Engineer: The target is a DUF2500 family protein from Bacillota: MKKEEAIIRVEATLVNKQTANYNAVEGLEDPMEMYELDFEANGKIVSFEVSIFEYQVVEVGMKGLLVYKGVDLISFGNWIKDFKMK

The starting binder is a nanobody: QVQLVESGGGLVQAGGSLRLSCAASGRIKSFRIMGWYRQAPGKQRELVAAIMLNGWASYGDFVKGRFTISRGNAKNTVYLQMNSLSVEDTAVYYCAAVAFDVRAVSIANPRDYGYWGQGTQVTVSS

Computed backbone of the complex, before any changes:
Amino acid sequence: MKKEEAIIRVEATLVNKQTANYNAVEGLEDPMEMYELDFEANGKIVSFEVSIFEYQVVEVGMKGLLVYKGVDLISFGNWIKDFKMK
Amino acid sequence: QVQLVESGGGLVQAGGSLRLSCAASGRIKSFRIMGWYRQAPGKQRELVAAIMLNGWASYGDFVKGRFTISRGNAKNTVYLQMNSLSVEDTAVYYCAAVAFDVRAVSIANPRDYGYWGQGTQVTVSS
């Protein structure tokens, strides 16, 4: 149920990025469009929903230090930065 | 209900080639990863190849450039082209997949794959 979430720091490659519509439900409002990044590190794929601004500044093939906590992307290389650390 | 259906297994001489196919049957879902595992008698199931929607692929170390995974025209179809086969490639080959909503996957850990085919036998004679 509860899950301890540590900050993870790992060298990673952006291997895929995509937009997706989740949970289309018959008779409801249009589903929210989501921006996703898929990273590969040490034989693992980890995926994050990101803002359009984060999505637009990265391209598949970029490599850098990926920092995240649970499902939350904190930073990736010099392209995505923790805005609280400016 | 989703089933993965393999085809293309069989008997082939060493040095030969074989092409495996896998397609999802039933209600179609997007898969984050589709791929192939194999298991020889007395051995653990091991990753052969895995591929993402955009064509990004990962291979087991033993493949050494001999096999190529690709996606078909339909999103939920994958192929494995196997060239330069040797007797050591004899195994049951399984199609496997990871659902789109799974956010973390160890590519070479079969326990992270939620969908499996029944397997197809590949036998390489010397």
């Amino acid at each position: 149920m509860k899950k301890e979430e540590a900050i993870i720091r790992v060298e990673a490659t952006l291997v895929n990025k995509q937009t997706a519509n989740y949970n289309a439900v018959e008779g409801l409002e249009d589903p929210m469009e989501m921006y996703e990044l898929d990273f590969e590190a040490n034989g693992k794929i980890v995926s994050f929903e990101v803002s359009i601004f984060e999505y637009q500044v990265v391209e598949v093939g970029m490599k850098g230090l990926l920092v995240y906590k649970g499902v939350d992307l904190i930073s990736f290389g010099n392209w995505i930065k923790d805005f609280k650390m400016k | 209900q989703v089933q993965l259906v393999e085809s293309g297994g069989g008997l082939v001489q060493a040095g030969g080639s074989l092409r495996l196919s896998c397609a999802a049957s039933g209600r179609i879902k997007s898969f984050r990863i589709m791929g192939w595992y194999r298991q020889a008698p007395g051995k653990q199931r091991e990753l052969v190849a895995a591929i993402m929607l955009n064509g990004w692929a990962s291979y087991g170390d033993f493949v050494k450039g001999r096999f190529t995974i690709s996606r078909g025209n339909a999103k939920n179809t994958v192929y494995l082209q196997m060239n330069s086969l040797s007797v050591e490639d004899t195994a049951v080959y399984y199609c496997a997949a990871v659902a789109f909503d799974v956010r973390a996957v160890s590519i070479a850990n079969p326990r992270d794959y939620g969908y499996w085919g029944q397997g197809t036998q590949v036998t390489v004679s010397s």

Analyst: All structures and binding effects here are model predictions, so experiments might show something different.

Engineer: Numbering sequentially along each chain, the first round is M52L, in the binder's CDR2. What does it do?

Analyst: M52 rests against target N16, D38 and I45. With leucine, predicted affinity is higher, and this variant becomes the reference, the design that further mutations build on and are compared with. L52 contacts target V15 instead, so a nonpolar neighbor may suit this side chain better than the polar N16 and D38.

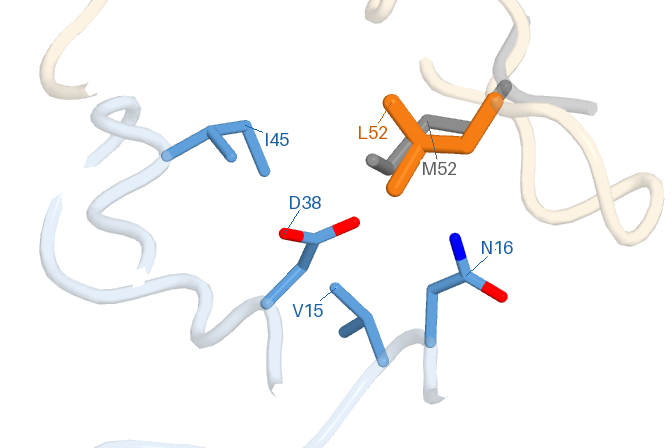
M52L beside target V15, N16, D38 and I45, with the old side chain gray, the new one orange and target residues blue. The close-ups each come from a single predicted structure, whose polar contacts are dashed; the discussion ignores those that don't recur across predictions.

Engineer: What about K29T/F100R?

Analyst: K29, in CDR1, has no stable target contact, while F100, in CDR3, lies against target Q18 and E36. The pair is expected to enhance affinity, and both mutations enter the reference. T29 also stays free, and R100 forms a salt bridge with E36. That charge pairing may help, but neither mutation is isolated, so neither can take the credit.

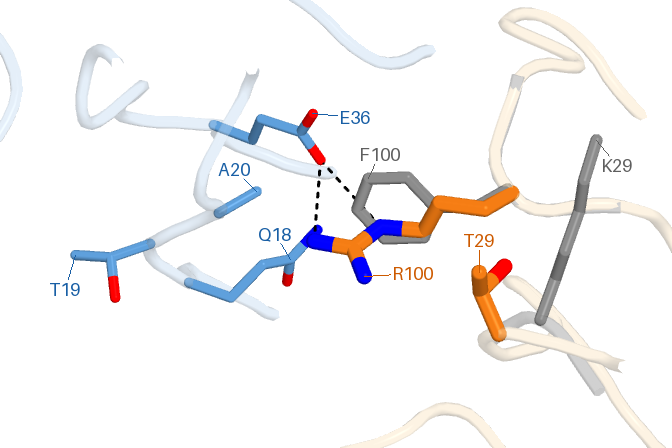
K29T/F100R with target Q18, T19, A20 and E36.

Engineer: How does A104D fare in CDR3?

Analyst: A104 only grazes target I45 and V46. The variant is predicted to bind worse, so alanine stays. D104 does form a salt bridge with target K44, but this may not repay the cost of stripping water from the carboxylate.

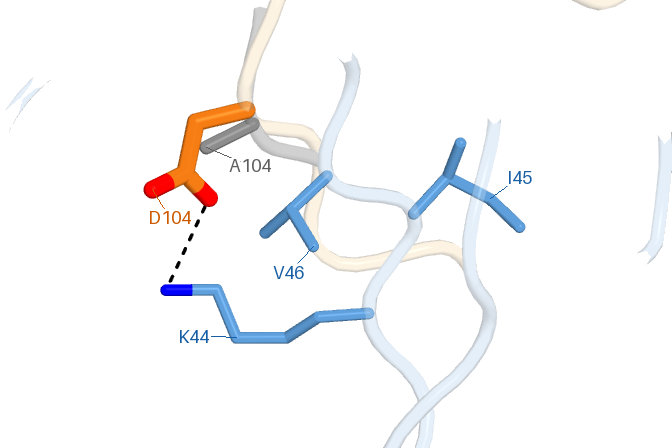
A104D with target K44, I45 and V46.

Engineer: And R32T, in CDR1?

Analyst: R32 makes salt bridges with target E36 and D38 and a hydrogen bond to S47. Predicted affinity is far lower with threonine, and R32 is retained. T32 makes no lasting contact, and binder R103 loses its own bridge to E36. Threonine probably lacks both the reach and the charge for this acidic patch.

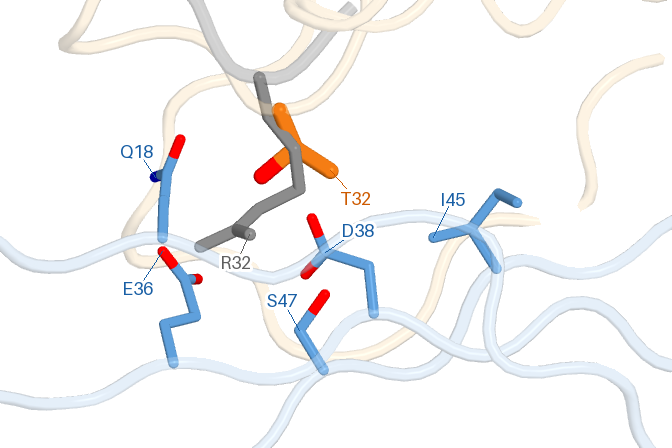
R32T with target Q18, E36, D38, I45 and S47.

Engineer: What happens with L53S, in CDR2?

Analyst: L53 just brushes target N16. Serine is computed to be favorable and joins the reference. S53 hydrogen-bonds to target N16 and Q18, suggesting that a small hydroxyl matches these amide side chains better than a bulky hydrocarbon does.

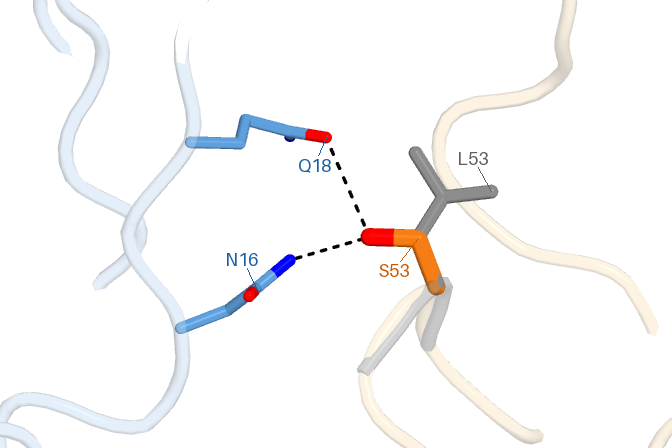
L53S with target N16 and Q18.

Engineer: How does R100K compare with that reference?

Analyst: R100 pairs with target E36. Lysine is predicted to be neutral, so arginine remains. K100 preserves the salt bridge and adds a hydrogen bond to target Q18, which brings no evident gain. Either long, positive side chain seems to serve.

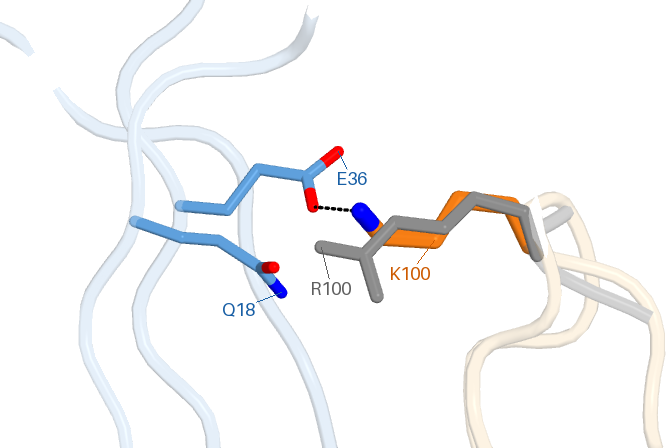
R100K with target Q18 and E36.

Engineer: What does A104D do now that S53 is present?

Analyst: A104 still touches target I45 and V46 only lightly. This time predicted affinity is about unchanged, and the mutation is not adopted. D104 again bridges to target K44 and also leans on V46. That packing might offset a cost of the charge, though the contacts do not show why a change at position 53 would matter here.

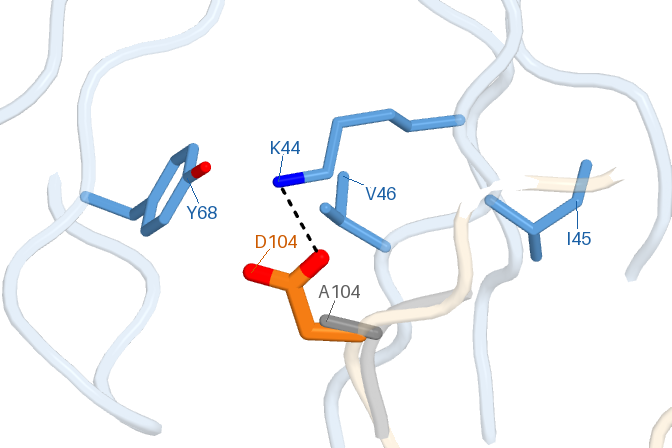
A104D with target K44, I45, V46 and Y68.

Engineer: What about T29V, in CDR1?

Analyst: T29 has no persistent partner on the target. Valine is expected to leave affinity much the same, so the reference stands. V29 finds no partner either, which likely explains why trading a hydroxyl for a methyl matters little.

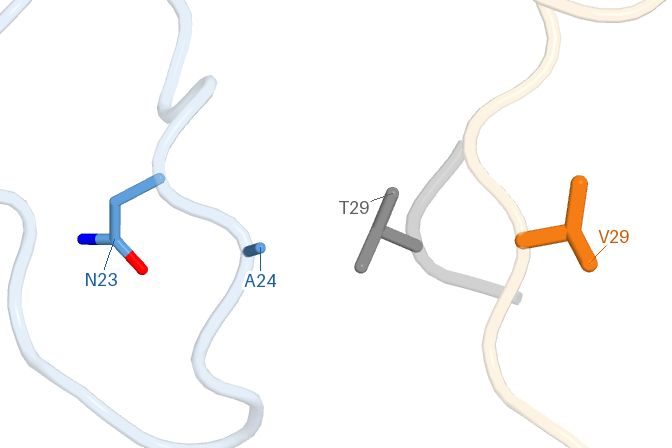
T29V with target N23 and A24.

Engineer: In the same loop, what does I33E do?

Analyst: In the reference, I33 sits against target I45. Glutamate is predicted to be strongly deleterious and is dropped. The variant has no reliably modelled binding pose, so its contacts cannot be described. Plausibly, a negative charge is poorly tolerated beside the nonpolar I45 and near target D38.

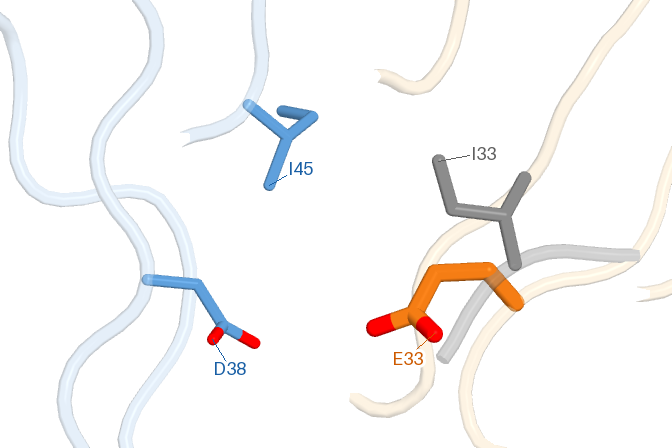
I33E laid onto the reference's pose, with target D38 and I45.

Engineer: How does R100L turn out?

Analyst: R100 holds its salt bridge to target E36. The leucine variant is predicted to bind about equally well, and R100 stays. L100 instead packs against target A20 and Y22, with a backbone hydrogen bond to Y22. These contacts may compensate for the lost bridge, so a positive charge appears optional here.

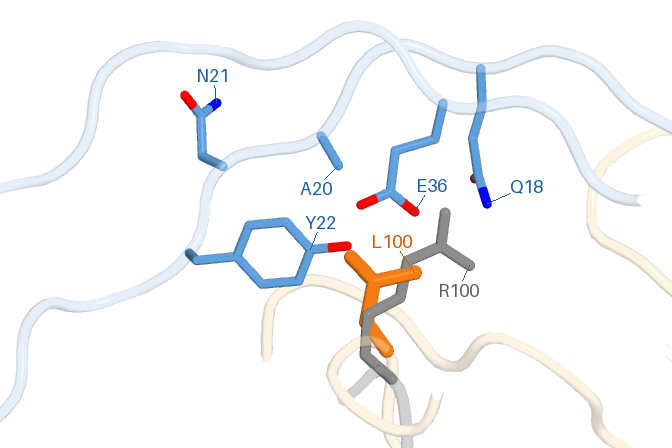
R100L with target Q18, A20, N21, Y22 and E36.

Engineer: The next round is N54F/R103K, spanning CDR2 and CDR3. What happens?

Analyst: N54 hydrogen-bonds to the target's V15 backbone and to N16, which it also rests on. R103 bridges to target E36 and shares a backbone hydrogen bond with S47. Together the mutations are expected to reduce affinity greatly, and neither is kept.

F54 still contacts N16 but loses the hydrogen bonds. K103 retains the arginine's interactions and adds a bridge to target E49. Elsewhere, binder L52 gains contact with target I45, while binder R32 stops packing against S47. The lost N54 hydrogen bonds are a likely cause, but the two mutations' effects cannot be separated.

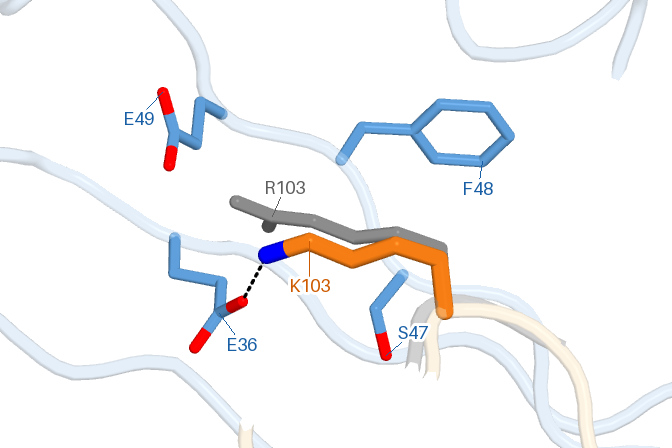
R103K with target E36, S47, F48 and E49.

Engineer: And W56I, in CDR2?

Analyst: W56 lies across target V15, E40 and I45. Isoleucine is computed to be highly unfavorable, so tryptophan remains. I56 reaches only V15, and binder I33 loses its contact with I45. Being hydrophobic seems insufficient without the breadth of the indole ring.

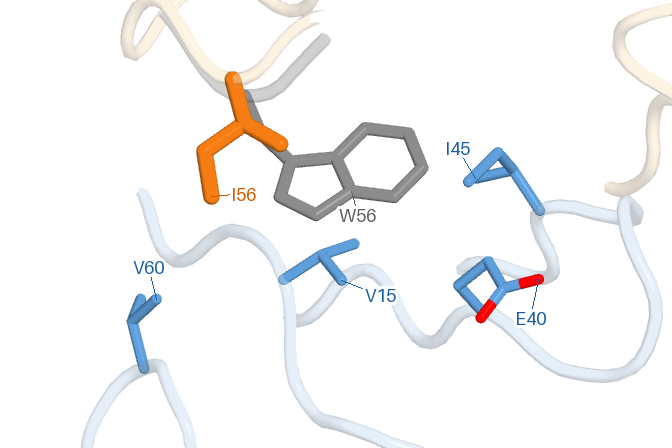
W56I with target V15, E40, I45 and V60.

Engineer: What does S106D do in CDR3?

Analyst: S106 makes only glancing contact with target G43 and K44. The mutation is predicted to be neutral and is not carried forward. D106 settles against K44 without forming a salt bridge, which may be why the added charge brings no benefit.

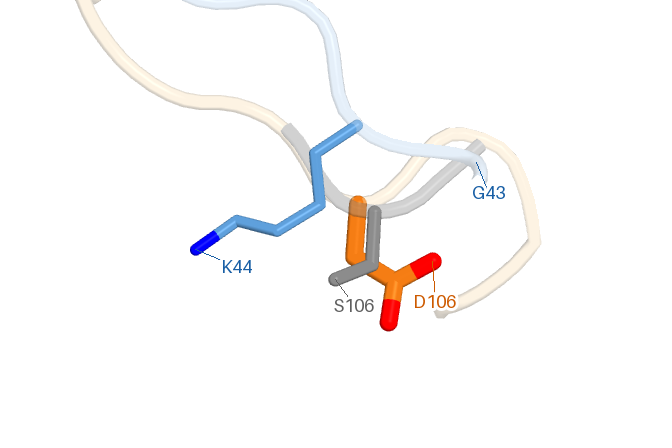
S106D with target G43 and K44.

Engineer: How about W56T?

Analyst: W56 covers target V15, E40 and I45, as before. The threonine variant is predicted to bind much worse, leaving the reference unchanged. T56 scarcely reaches V15, and binder I33 again loses I45. As with isoleucine, a small branched side chain probably cannot span this surface.

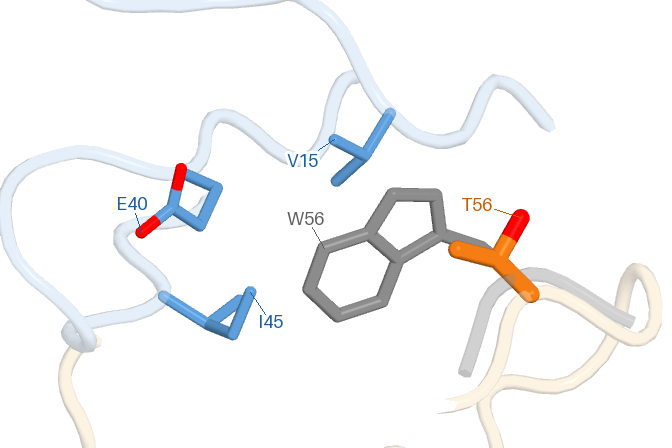
W56T with target V15, E40 and I45.

Engineer: What comes of R32T/W56Y?

Analyst: R32 engages target E36, D38 and S47, and W56 contacts V15, E40 and I45. Predicted affinity is far lower for the pair, which is set aside. No dependable pose emerges, so the new contacts are unknown. R32T alone is strongly deleterious in the earlier prediction and could account for this, leaving tyrosine's effect unresolved.

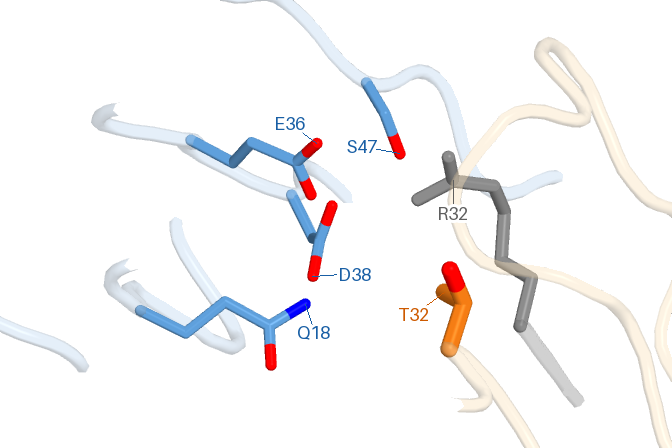
R32T with target Q18, E36, D38 and S47.

Engineer: And I107M, in CDR3?

Analyst: I107 nestles against target G43 and I45, and its backbone hydrogen-bonds to that of G43. Methionine is computed to make little difference, so isoleucine stays. M107 reproduces those contacts, presumably because it offers similar nonpolar bulk and the hydrogen bond needs only the main chain.

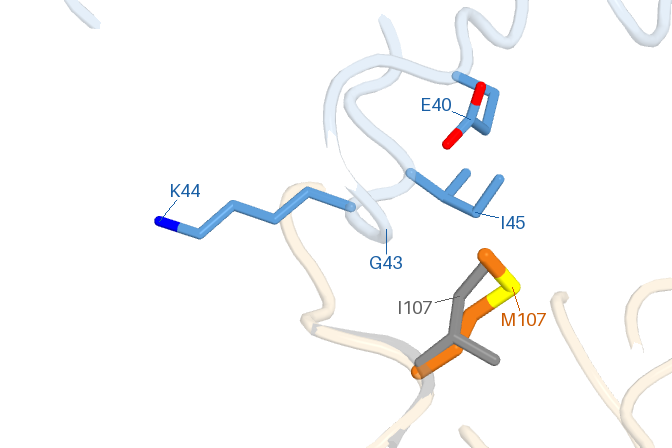
I107M with target E40, G43, K44 and I45.

Engineer: What does T29Y do?

Analyst: T29 still lacks a stable target contact. Predicted affinity is about the same with tyrosine, and threonine is kept. Even the larger Y29 gains no lasting contact, suggesting that this position lies outside the working interface.

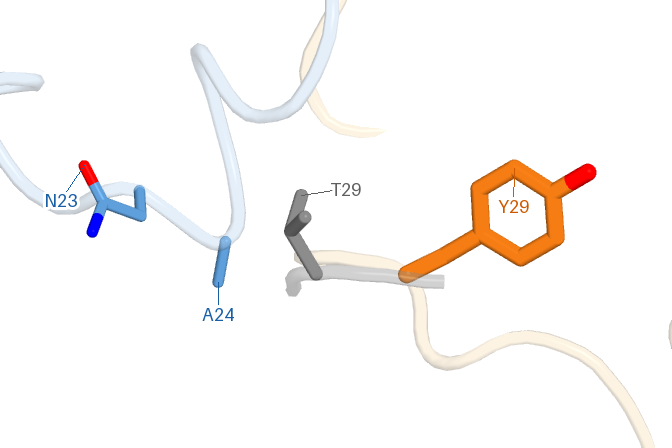
T29Y with target N23 and A24.

Engineer: Which design is best overall?

Analyst: The reference carrying K29T/M52L/L53S/F100R is predicted to bind far better than the start, with a confidently modelled interface: QVQLVESGGGLVQAGGSLRLSCAASGRITSFRIMGWYRQAPGKQRELVAAILSNGWASYGDFVKGRFTISRGNAKNTVYLQMNSLSVEDTAVYYCAAVARDVRAVSIANPRDYGYWGQGTQVTVSS

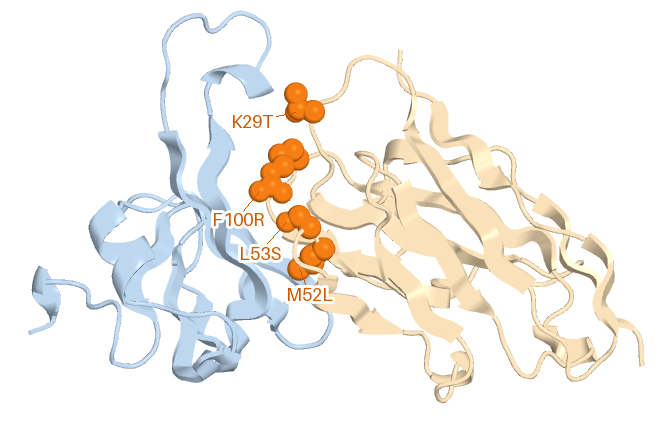
The whole final complex, with the target pale blue, the binder pale orange and side chains that differ from the start as orange spheres.

Engineer: What does this target want from a binder?

Analyst: The predictions favor matching three patches on the target's strands. At the acidic E36 and D38, they favor arginine at binder position 32, with R100 and R103 also pairing with E36, although position 100 accepts lysine or leucine. Over target V15 and I45, they favor nonpolar binder residues: I33, L52 and the broad ring of W56. At target N16 and Q18, they favor small hydrogen-bonding side chains, namely binder S53 and probably N54.

The backbones of binder R103, V105 and I107 also hydrogen-bond to those of target S47, I45 and G43, respectively, and position 107 accepts methionine. Binder positions 29 and 106 tolerate the single mutations tried.

The predictions argue against replacing R32 with a short neutral residue, putting a negative charge at 33, shrinking W56 to a branched side chain, or combining N54F with R103K. They also give no reward for aspartate at 104, despite its salt bridge, so a new contact alone does not guarantee higher predicted affinity.